The target is a STAS domain-containing protein from Alicyclobacillaceae.

Target sequence: MSLSVQVTQASPQSAVVKVEGEVDIFTVDHLLAAIEKCNAKTIVLNCEGLVFIDSTGIGLLLRKMVELKEQGINVTFDSVPEPIDAILDEMGIYEILDELNGR

Starting antibody Fv, with heavy chain (HC) and light chain (LC) each numbered sequentially: VH: QVQLRESGPGLVKPSQTLSLTCTVSGDPISIYFYFWNWIRQRPGRGLEWIGYIFGQSLTYYNPSLRSRIAISLETAKNQLSLRLSSVSAADTAIYYCARDRLDVDIAGLTLYSDFWGQGTLVTVSS VL: DIQMTQSPSSLSASVGDRVTITCRASHNVGQYVNWYQQKPGKAPKLLIYATSNLESGVPSRFSGSGSRTDFTLTISSLQPEDFAAYYCQQRTLKGATFGQGTRLEIK

Computed backbone of the complex, before any changes:
């Protein structure tokens, strides 16, 4: 297990999920479960401690974000480390998230 | 089951704008949260991807057609539209709409078109 | 721009034959290649997604393989209903490119 997830309820409507370590096929379900438990309309993933994410982890996370947006829940990234930020941008993930979040 | 049906004018004069509509039916919750493609096939030729839309404004277009394409989504009517400007005989084709399925497997995130419309022929002729 | 080059452009074969169609990408596309079948007058039908995954309802005589730039579609024992056009497609979140197609005809 190389993923740590900490949820902080910032207000009745918003939560911060702090993500530390690695997100892949073996760990991503722990992150998804934490996101689902937030009971908030706005969820910010604080990725400052994110070391690694593979394409399977990105794909499963994206699918969950689309699913939650259909339910009126916005999930966004914050503090993405530069190597991971470049990967997400190159794949087109940020453009999808911008559309989901009303951009 | 989701069903797609293209409709449009059939005949368009050169230099005009070709306008097509794809109507999505069945039991969808909302077409806003899916990837929708237009694909065409010129007579005797292979398939050519035109572009896709996701949501209201996220579009990607085939570079060879980009300057002439506009794809839009009309969620209240469960419709997507294709406009292709300044048409010529080279734009005569069967036009298809298709919905992409977003899937995730051991190779990662994948997209593929598992629902297609029946196609509609557009002829560009004087 | 990614280009997809299919080989051969057309192929004659008999029922029972093993058929191989190849597709080459101009750049590394990982595993993101799909295969479609199109019968005359019909819309294309998905056969294989992400190189080797068979779509539901596709007979097991169809298989796909490859990676990076070189991909193949194989029909292990050709049936009468398999005479059609076949297209590979590279597909990502940023776009798609079809190969030019392969017509598979009765010998």
């Amino acid at each position: 297990m190389s993923l740590s997830v900490q949820v902080t309820q910032a207000s009745p409507q918003s939560a911060v999920v702090k993500v530390e370590g690695e997100v892949d096929i073996f760990t991503v379900d722990h992150l998804l479960a934490a996101i689902e438990k937030c009971n908030a309309k706005t969820i910010v993933l604080n990725c400052e401690g994110l070391v690694f994410i593979d394409s399977t982890g990105i794909g499963l996370l994206l699918r969950k974000m689309v699913e939650l947006k259909e339910q009126g829940i916005n999930v966004t990234f914050d503090s993405v480390p530069e190597p991971i930020d470049a990967i997400l941008d190159e794949m087109g993930i940020y453009e999808i998230l911008d559309e989901l979040n009303g951009r | 089951q989701v069903q797609l049906r293209e409709s449009g004018p059939g005949l368009v004069k050169p230099s005009q704008t070709l306008s097509l509509t794809c109507t999505v039916s069945g039991d969808p919750i909302s077409i806003y949260f899916y990837f929708w493609n237009w694909i065409r096939q010129r007579p005797g030729r292979g398939l050519e991807w035109i572009g896709y839309i996701f949501g209201q404004s996220l579009t990607y277009y085939n570079p060879s057609l980009r300057s002439r394409i506009a794809i839009s989504l009309e969620t209240a009517k469960n419709q997507l539209s294709l406009r292709l400007s300044s048409v010529s005989a080279a734009d005569t084709a069967i036009y298809y709409c298709a919905r992409d399925r977003l899937d995730v497997d051991i190779a990662g995130l994948t997209l593929y078109s598992d629902f297609w419309g029946q196609g509609t022929l557009v002829t560009v002729s004087s | 721009d990614i280009q997809m080059t299919q080989s051969p452009s057309s192929l004659s074969a008999s029922v029972g034959d093993r058929v191989t169609i190849t597709c080459r990408a101009s750049h590394n596309v990982g595993q993101y290649v799909n295969w479609y079948q199109q019968k005359p007058g019909k819309a294309p039908k998905l056969l294989i997604y992400a190189t080797s995954n068979l779509e539901s309802g596709v007979p097991s005589r169809f298989s796909g393989s490859g990676s990076r730039t070189d991909f193949t579609l194989t029909i292990s024992s050709l049936q009468p209903e398999d005479f059609a056009a076949y297209y590979c497609q590279q597909r990502t979140l940023k776009g798609a490119t079809f190969g030019q197609g392969t017509r598979l005809e009765i010998k």

All the structures and binding effects here are computed predictions, not measurements.

The first candidate swaps F to R at HC position 54 and Y to F at LC position 32. HC F54 rests against target I96, E99 and L100, while LC Y32 grazes target S55. Together, the swaps are predicted to impair binding severely, and no reliable pose emerges. A charged arginine probably suits that largely greasy patch poorly, though the LC swap may contribute.

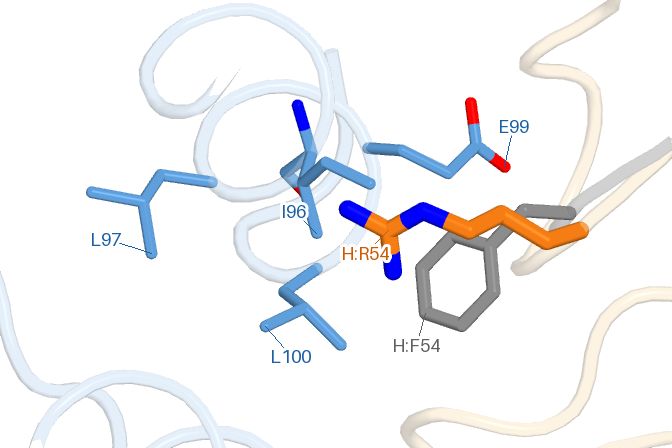
F to R at HC 54, overlaid on the earlier pose near target I96, E99 and L100, with the old side chain gray, the new one orange and target residues blue. In every panel, a dashed line is a polar contact in that particular model; the text goes by what most predictions agree on, which may be fewer bonds.

Next come G to A at HC 108 and L to S at HC 109, in CDR-H3. The glycine skims target S55 and T56, and the leucine lies against target G59. For this variant, predicted affinity declines. A108 presses on S55 and T56, S109 makes only glancing contacts, and HC V104 and D105 lose their hold on T56. The added methyl may displace the loop, while serine may be too small to replace leucine.

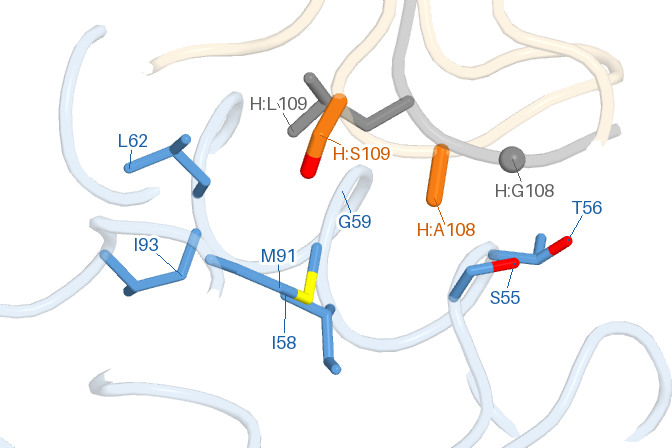
G to A at HC 108 and L to S at HC 109, with target S55, T56 and G59.

Another candidate swaps Y to T at HC 32 and Y to G at LC 32. The HC tyrosine hydrogen-bonds to the side chain and backbone of target E99, and the LC one brushes target S55. The forecast is essentially no change in affinity. HC T32 settles against target L100, and LC G32 makes no lasting contact. Neither tyrosine looks essential.

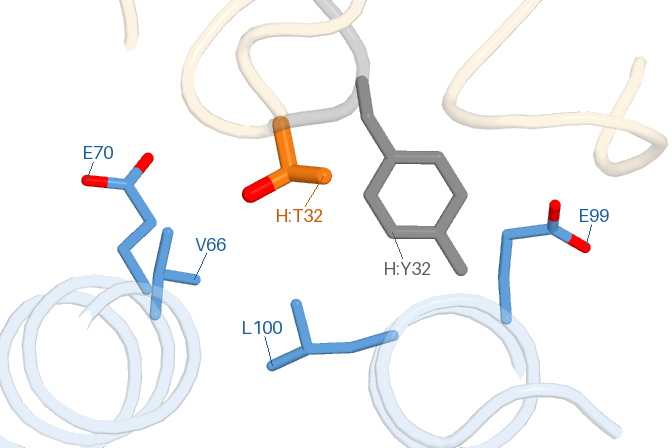
Y to T at HC 32, near target E99 and L100.

In CDR-H2, the next swaps are S to V at HC 57 and L to F at HC 58. Both residues hydrogen-bond to target E99, and the leucine also nestles against E95, I96 and E99. The pair is predicted to weaken binding sharply. V57 loses touch with the target, and F58 sits against target G92, E95 and I96, away from E99. HC Y60 loses target E95, and LC K94 loses target E90. Removing the serine hydroxyl and enlarging its neighbor probably unseats the loop.

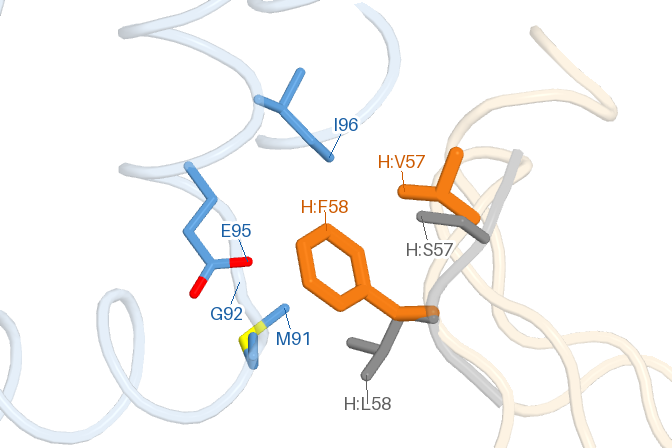
S to V at HC 57 and L to F at HC 58, with the old binder overlaid on the new pose near target G92, E95 and I96.

Now take G to H at HC 55 and K to Y at LC 94. The glycine lightly touches target E99, and the lysine hydrogen-bonds to the backbone of target E90. Computed affinity falls. Yet H55 leans on E99, and Y94 bonds to the backbone of target D89, E90 and G92. The cost may lie elsewhere: HC V104 loses target T56, and HC R101 ends up near target R63, another positive charge.

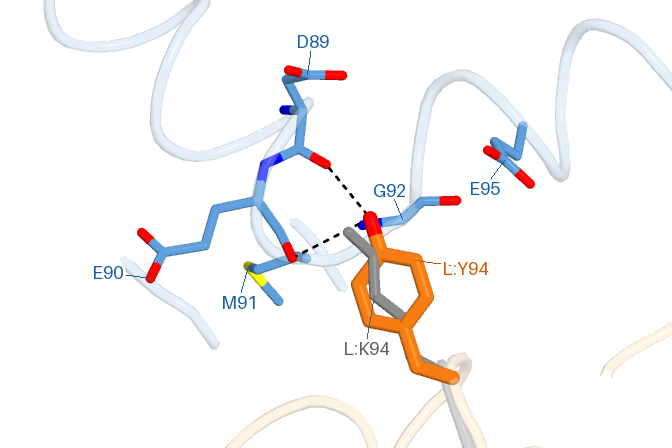
K to Y at LC 94, beside target D89, E90, M91 and G92.

The following candidate combines G to S at HC 108, L to Y at HC 109 and L to Q at LC 93. The old residues meet target S55 and T56, G59, and I93, respectively. The prediction flags a large affinity loss, with no dependable pose. Crowding at 108 and polar groups in place of the leucines are plausible causes, but cannot be separated.

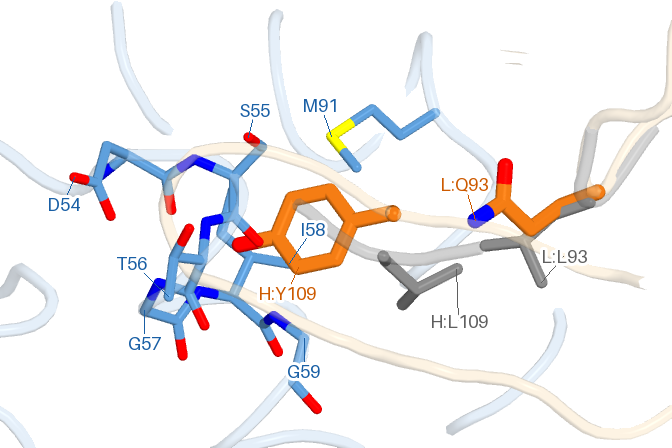
L to Y at HC 109 and L to Q at LC 93, overlaid on the earlier pose near target S55, I58, G59 and M91.

Next are F to Y at HC 54, which contacts target I96, E99 and L100, and L to F at HC 109, which contacts target G59. These swaps are predicted to improve binding, and the candidate becomes the running best. Y54 keeps I96 and E99, while F109 spreads across target S55, I58, G59 and M91. Glycine leaves room on a helix surface, and a flat ring may fill it better than leucine, although neither swap is tested alone.

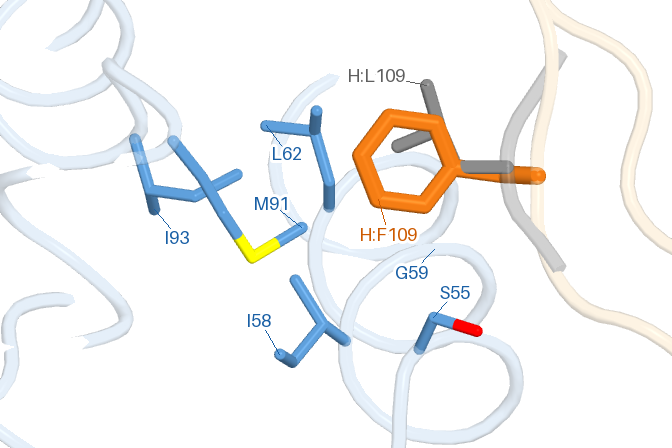
L to F at HC 109, among target S55, I58, G59 and M91.

On that background come G to A at HC 108 and F to Y at HC 109. G108 now makes a backbone hydrogen bond to target T56, beside the patch F109 covers. Modelled affinity drops, so neither swap is kept. A108 touches target S55, and Y109 retains only M91, bonding to its backbone. HC D105 gains a salt bridge to target R63, but HC V104, D105 and I106 all let go of T56. Both candidates with A108 lose contacts at T56, suggesting that the loop needs glycine there.

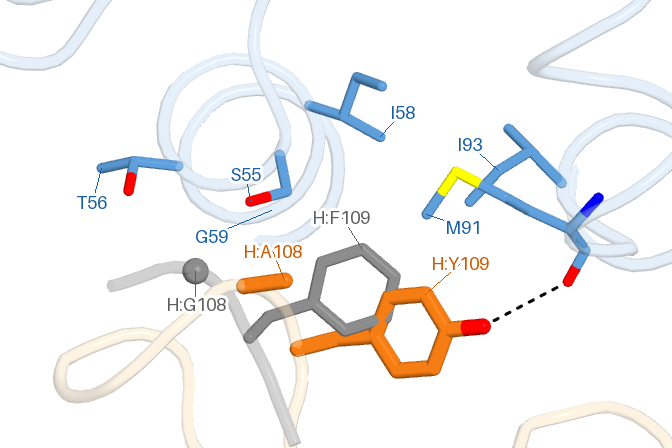
G to A at HC 108 and F to Y at HC 109, near target S55, T56 and M91.

Three HC swaps follow: F to Y at 33, Q to R at 56 and Y to V at 112. F33 lies along target V66, E67 and E70, Q56 makes a backbone hydrogen bond to target E99, and Y112 has no persistent contact. The forecast is an affinity gain, and all three enter the running best. Y33 keeps V66 and E70, R56 keeps the backbone bond, and V112 stays clear of the target. The contacts do not explain the gain, though arginine may complement the acidic surface nearby.

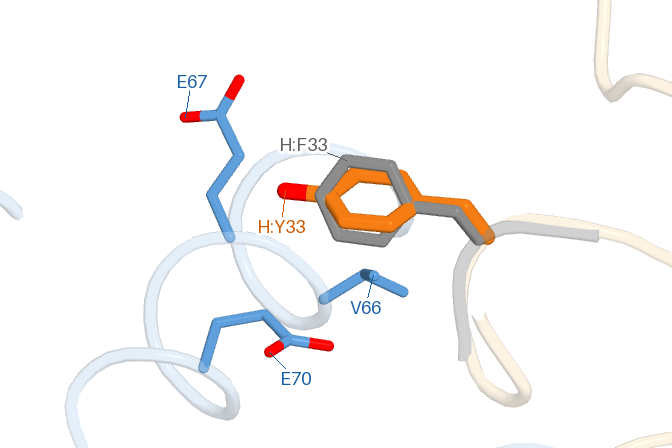
F to Y at HC 33, beside target V66, E67 and E70.

The next candidate swaps F to Y at HC 35, G to T at HC 55 and K to Q at LC 94. These residues touch target I96, skim E99 and bond to the E90 backbone, respectively. The combination is predicted to damage binding badly, and its placement is uncertain. As with the earlier candidate altering HC G55 and LC K94, lost glycine flexibility or lost positive charge could matter. So could a hydroxyl near I96.

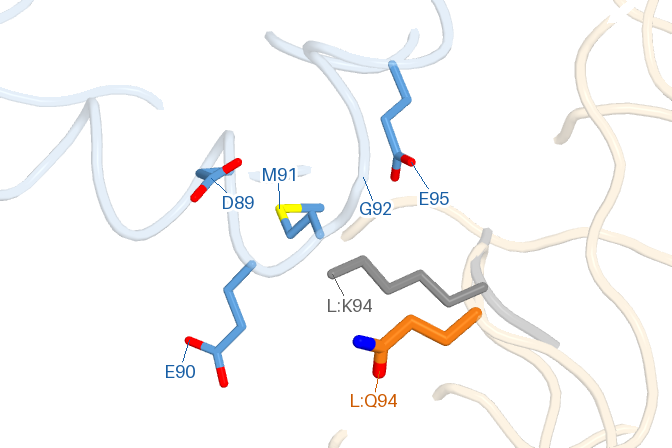
K to Q at LC 94, overlaid on the earlier pose near target D89, E90 and E95.

Then come F to W at HC 35, which sits against target I96, and I to E at HC 106, which makes a backbone hydrogen bond to target T56. Predicted affinity rises, making this the running best. Both contacts persist, and HC Y33 picks up target E67. Tryptophan may cover I96 more fully, and a backbone bond can survive a change of side chain, but either swap could supply the gain.

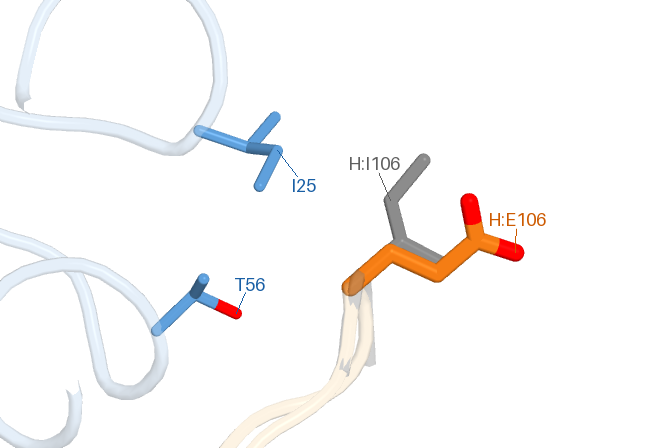
I to E at HC 106, near target I25 and T56.

The next swaps are D to A at HC 100, G to E at LC 30 and T to G at LC 92, none of which steadily touches the target. The model points to little or no effect on affinity, and the running best stands. The replacements also stay out of contact, which probably explains the indifference.

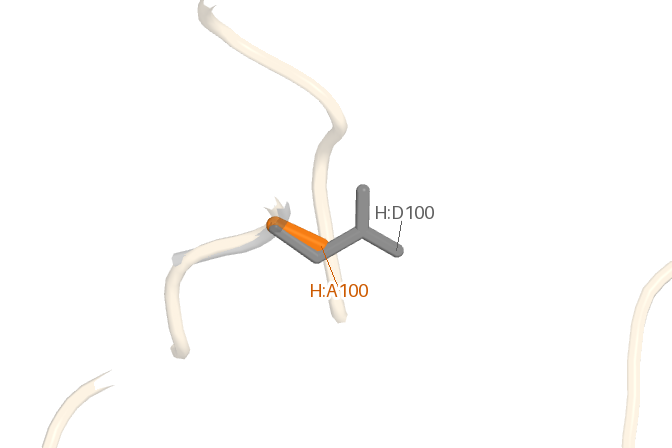
D to A at HC 100, with no target residue close enough to draw.

In CDR-H1, a candidate swaps Y to R at HC 32 and Y to H at HC 33. Y32 now rests on target K69, E70 and L100, and Y33 on V66, E67 and E70. The pair is predicted to impair binding. R32 forms a salt bridge with E70, but H33 loses E67, and HC L102 loses target R63. An exposed salt bridge may be worth little, particularly with positive K69 alongside. Simply needing tyrosine is an unlikely reason, since threonine was tolerated at 32.

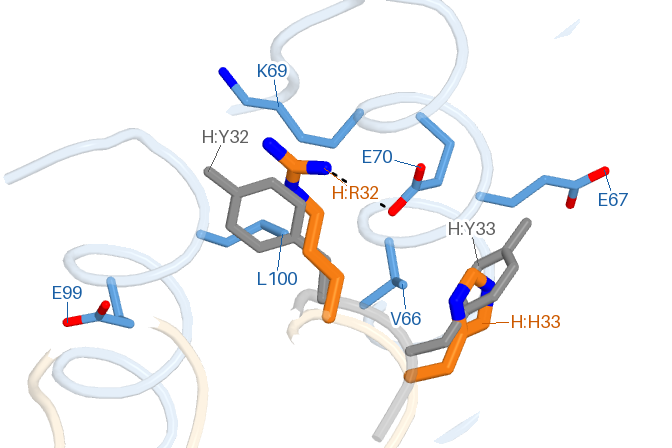
Y to R at HC 32 and Y to H at HC 33, near target V66, E67, K69 and E70.

Another candidate swaps L to S at HC 58 and L to V at HC 102. L58 contacts target E95, I96 and E99, while L102 reaches target L62 and R63. Expected affinity falls steeply. S58 keeps its backbone bond to E99 but gives up E95 and I96, and V102 no longer holds any contact. Both shorter side chains probably leave hydrophobic surface uncovered.

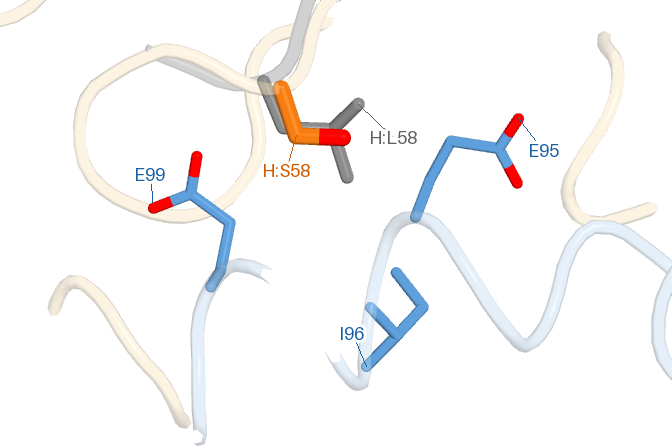
L to S at HC 58, beside target E95, I96 and E99.

Back in CDR-H2 come Y to S at HC 54, L to N at HC 58 and Y to D at HC 60. The first two cover target I96 and E99, and Y60 leans on and hydrogen-bonds to target E95. The forecast is a major loss of affinity, without a trustworthy pose. Small polar residues likely strip the cover from I96, and aspartate may repel E95.

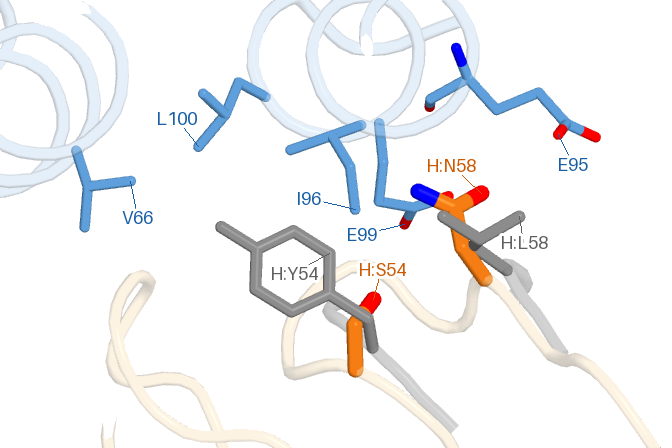
Y to S at HC 54 and L to N at HC 58, overlaid on the earlier pose near target E95, I96 and E99.

A further candidate swaps Y to G at HC 33, Y to F at HC 54 and Y to M at HC 60. These tyrosines contact target V66, E67 and E70; I96 and E99; and E95, respectively. The swaps are predicted to leave binding about the same and are not carried forward. G33 only grazes V66 and E70, F54 regains target L100, and M60 lies against E95 without a hydrogen bond. Unless gains mask losses, the ring at 33 and the hydroxyls at 54 and 60 are dispensable.

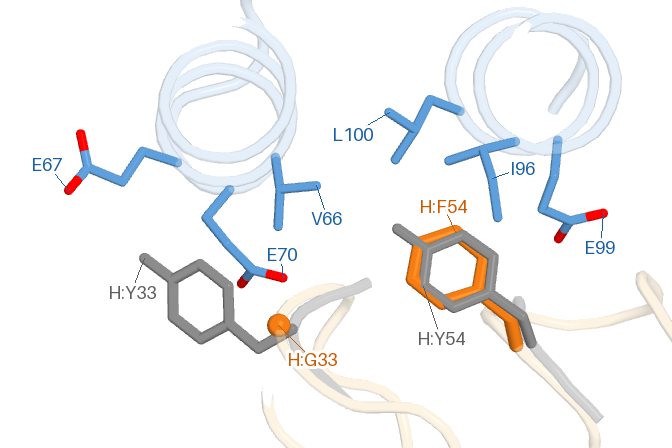
Y to G at HC 33 and Y to F at HC 54, near target V66, E70, I96 and L100.

The overall best is the candidate that introduced HC W35 and E106. It also carries HC Y33, Y54, R56, F109 and V112, with the LC unchanged. It is predicted to bind far better than the starting design, with a confidently modelled interface.

Final sequence: VH: QVQLRESGPGLVKPSQTLSLTCTVSGDPISIYYYWWNWIRQRPGRGLEWIGYIYGRSLTYYNPSLRSRIAISLETAKNQLSLRLSSVSAADTAIYYCARDRLDVDEAGFTLVSDFWGQGTLVTVSS VL: DIQMTQSPSSLSASVGDRVTITCRASHNVGQYVNWYQQKPGKAPKLLIYATSNLESGVPSRFSGSGSRTDFTLTISSLQPEDFAAYYCQQRTLKGATFGQGTRLEIK

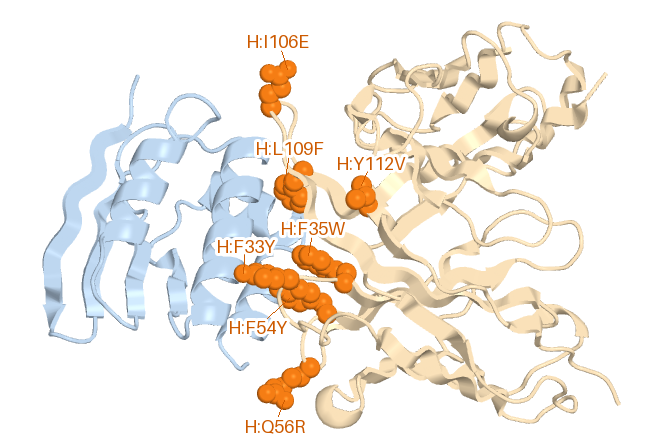
The final complex, with the target pale blue, the binder pale orange and side chains that differ from the start as orange spheres.

The predictions favor hydrophobic cover for this target's helices, edged with hydrogen bonds. Around target I96 and E99, that means tryptophan or phenylalanine at HC 35, tyrosine or phenylalanine at HC 54, leucine at HC 58 and a small hydrogen-bonding serine at HC 57. Target E95 accepts tyrosine or methionine at HC 60.

In CDR-H3, the predictions favor phenylalanine at HC 109 over target I58, G59 and M91, and leucine at HC 102 against L62 and R63. Glycine at HC 108 appears to preserve the loop's backbone bonds to target T56, with HC V104 alongside. HC G55 is worth keeping too, as are LC L93 against target I93 and LC K94 at the E90 backbone, though all this evidence comes from combined swaps.

The predictions argue against crowding the two glycine positions, shortening the contact leucines, or putting charged or small polar residues over I96. A new salt bridge or hydrogen bond does not appear to repay the loss of existing packing.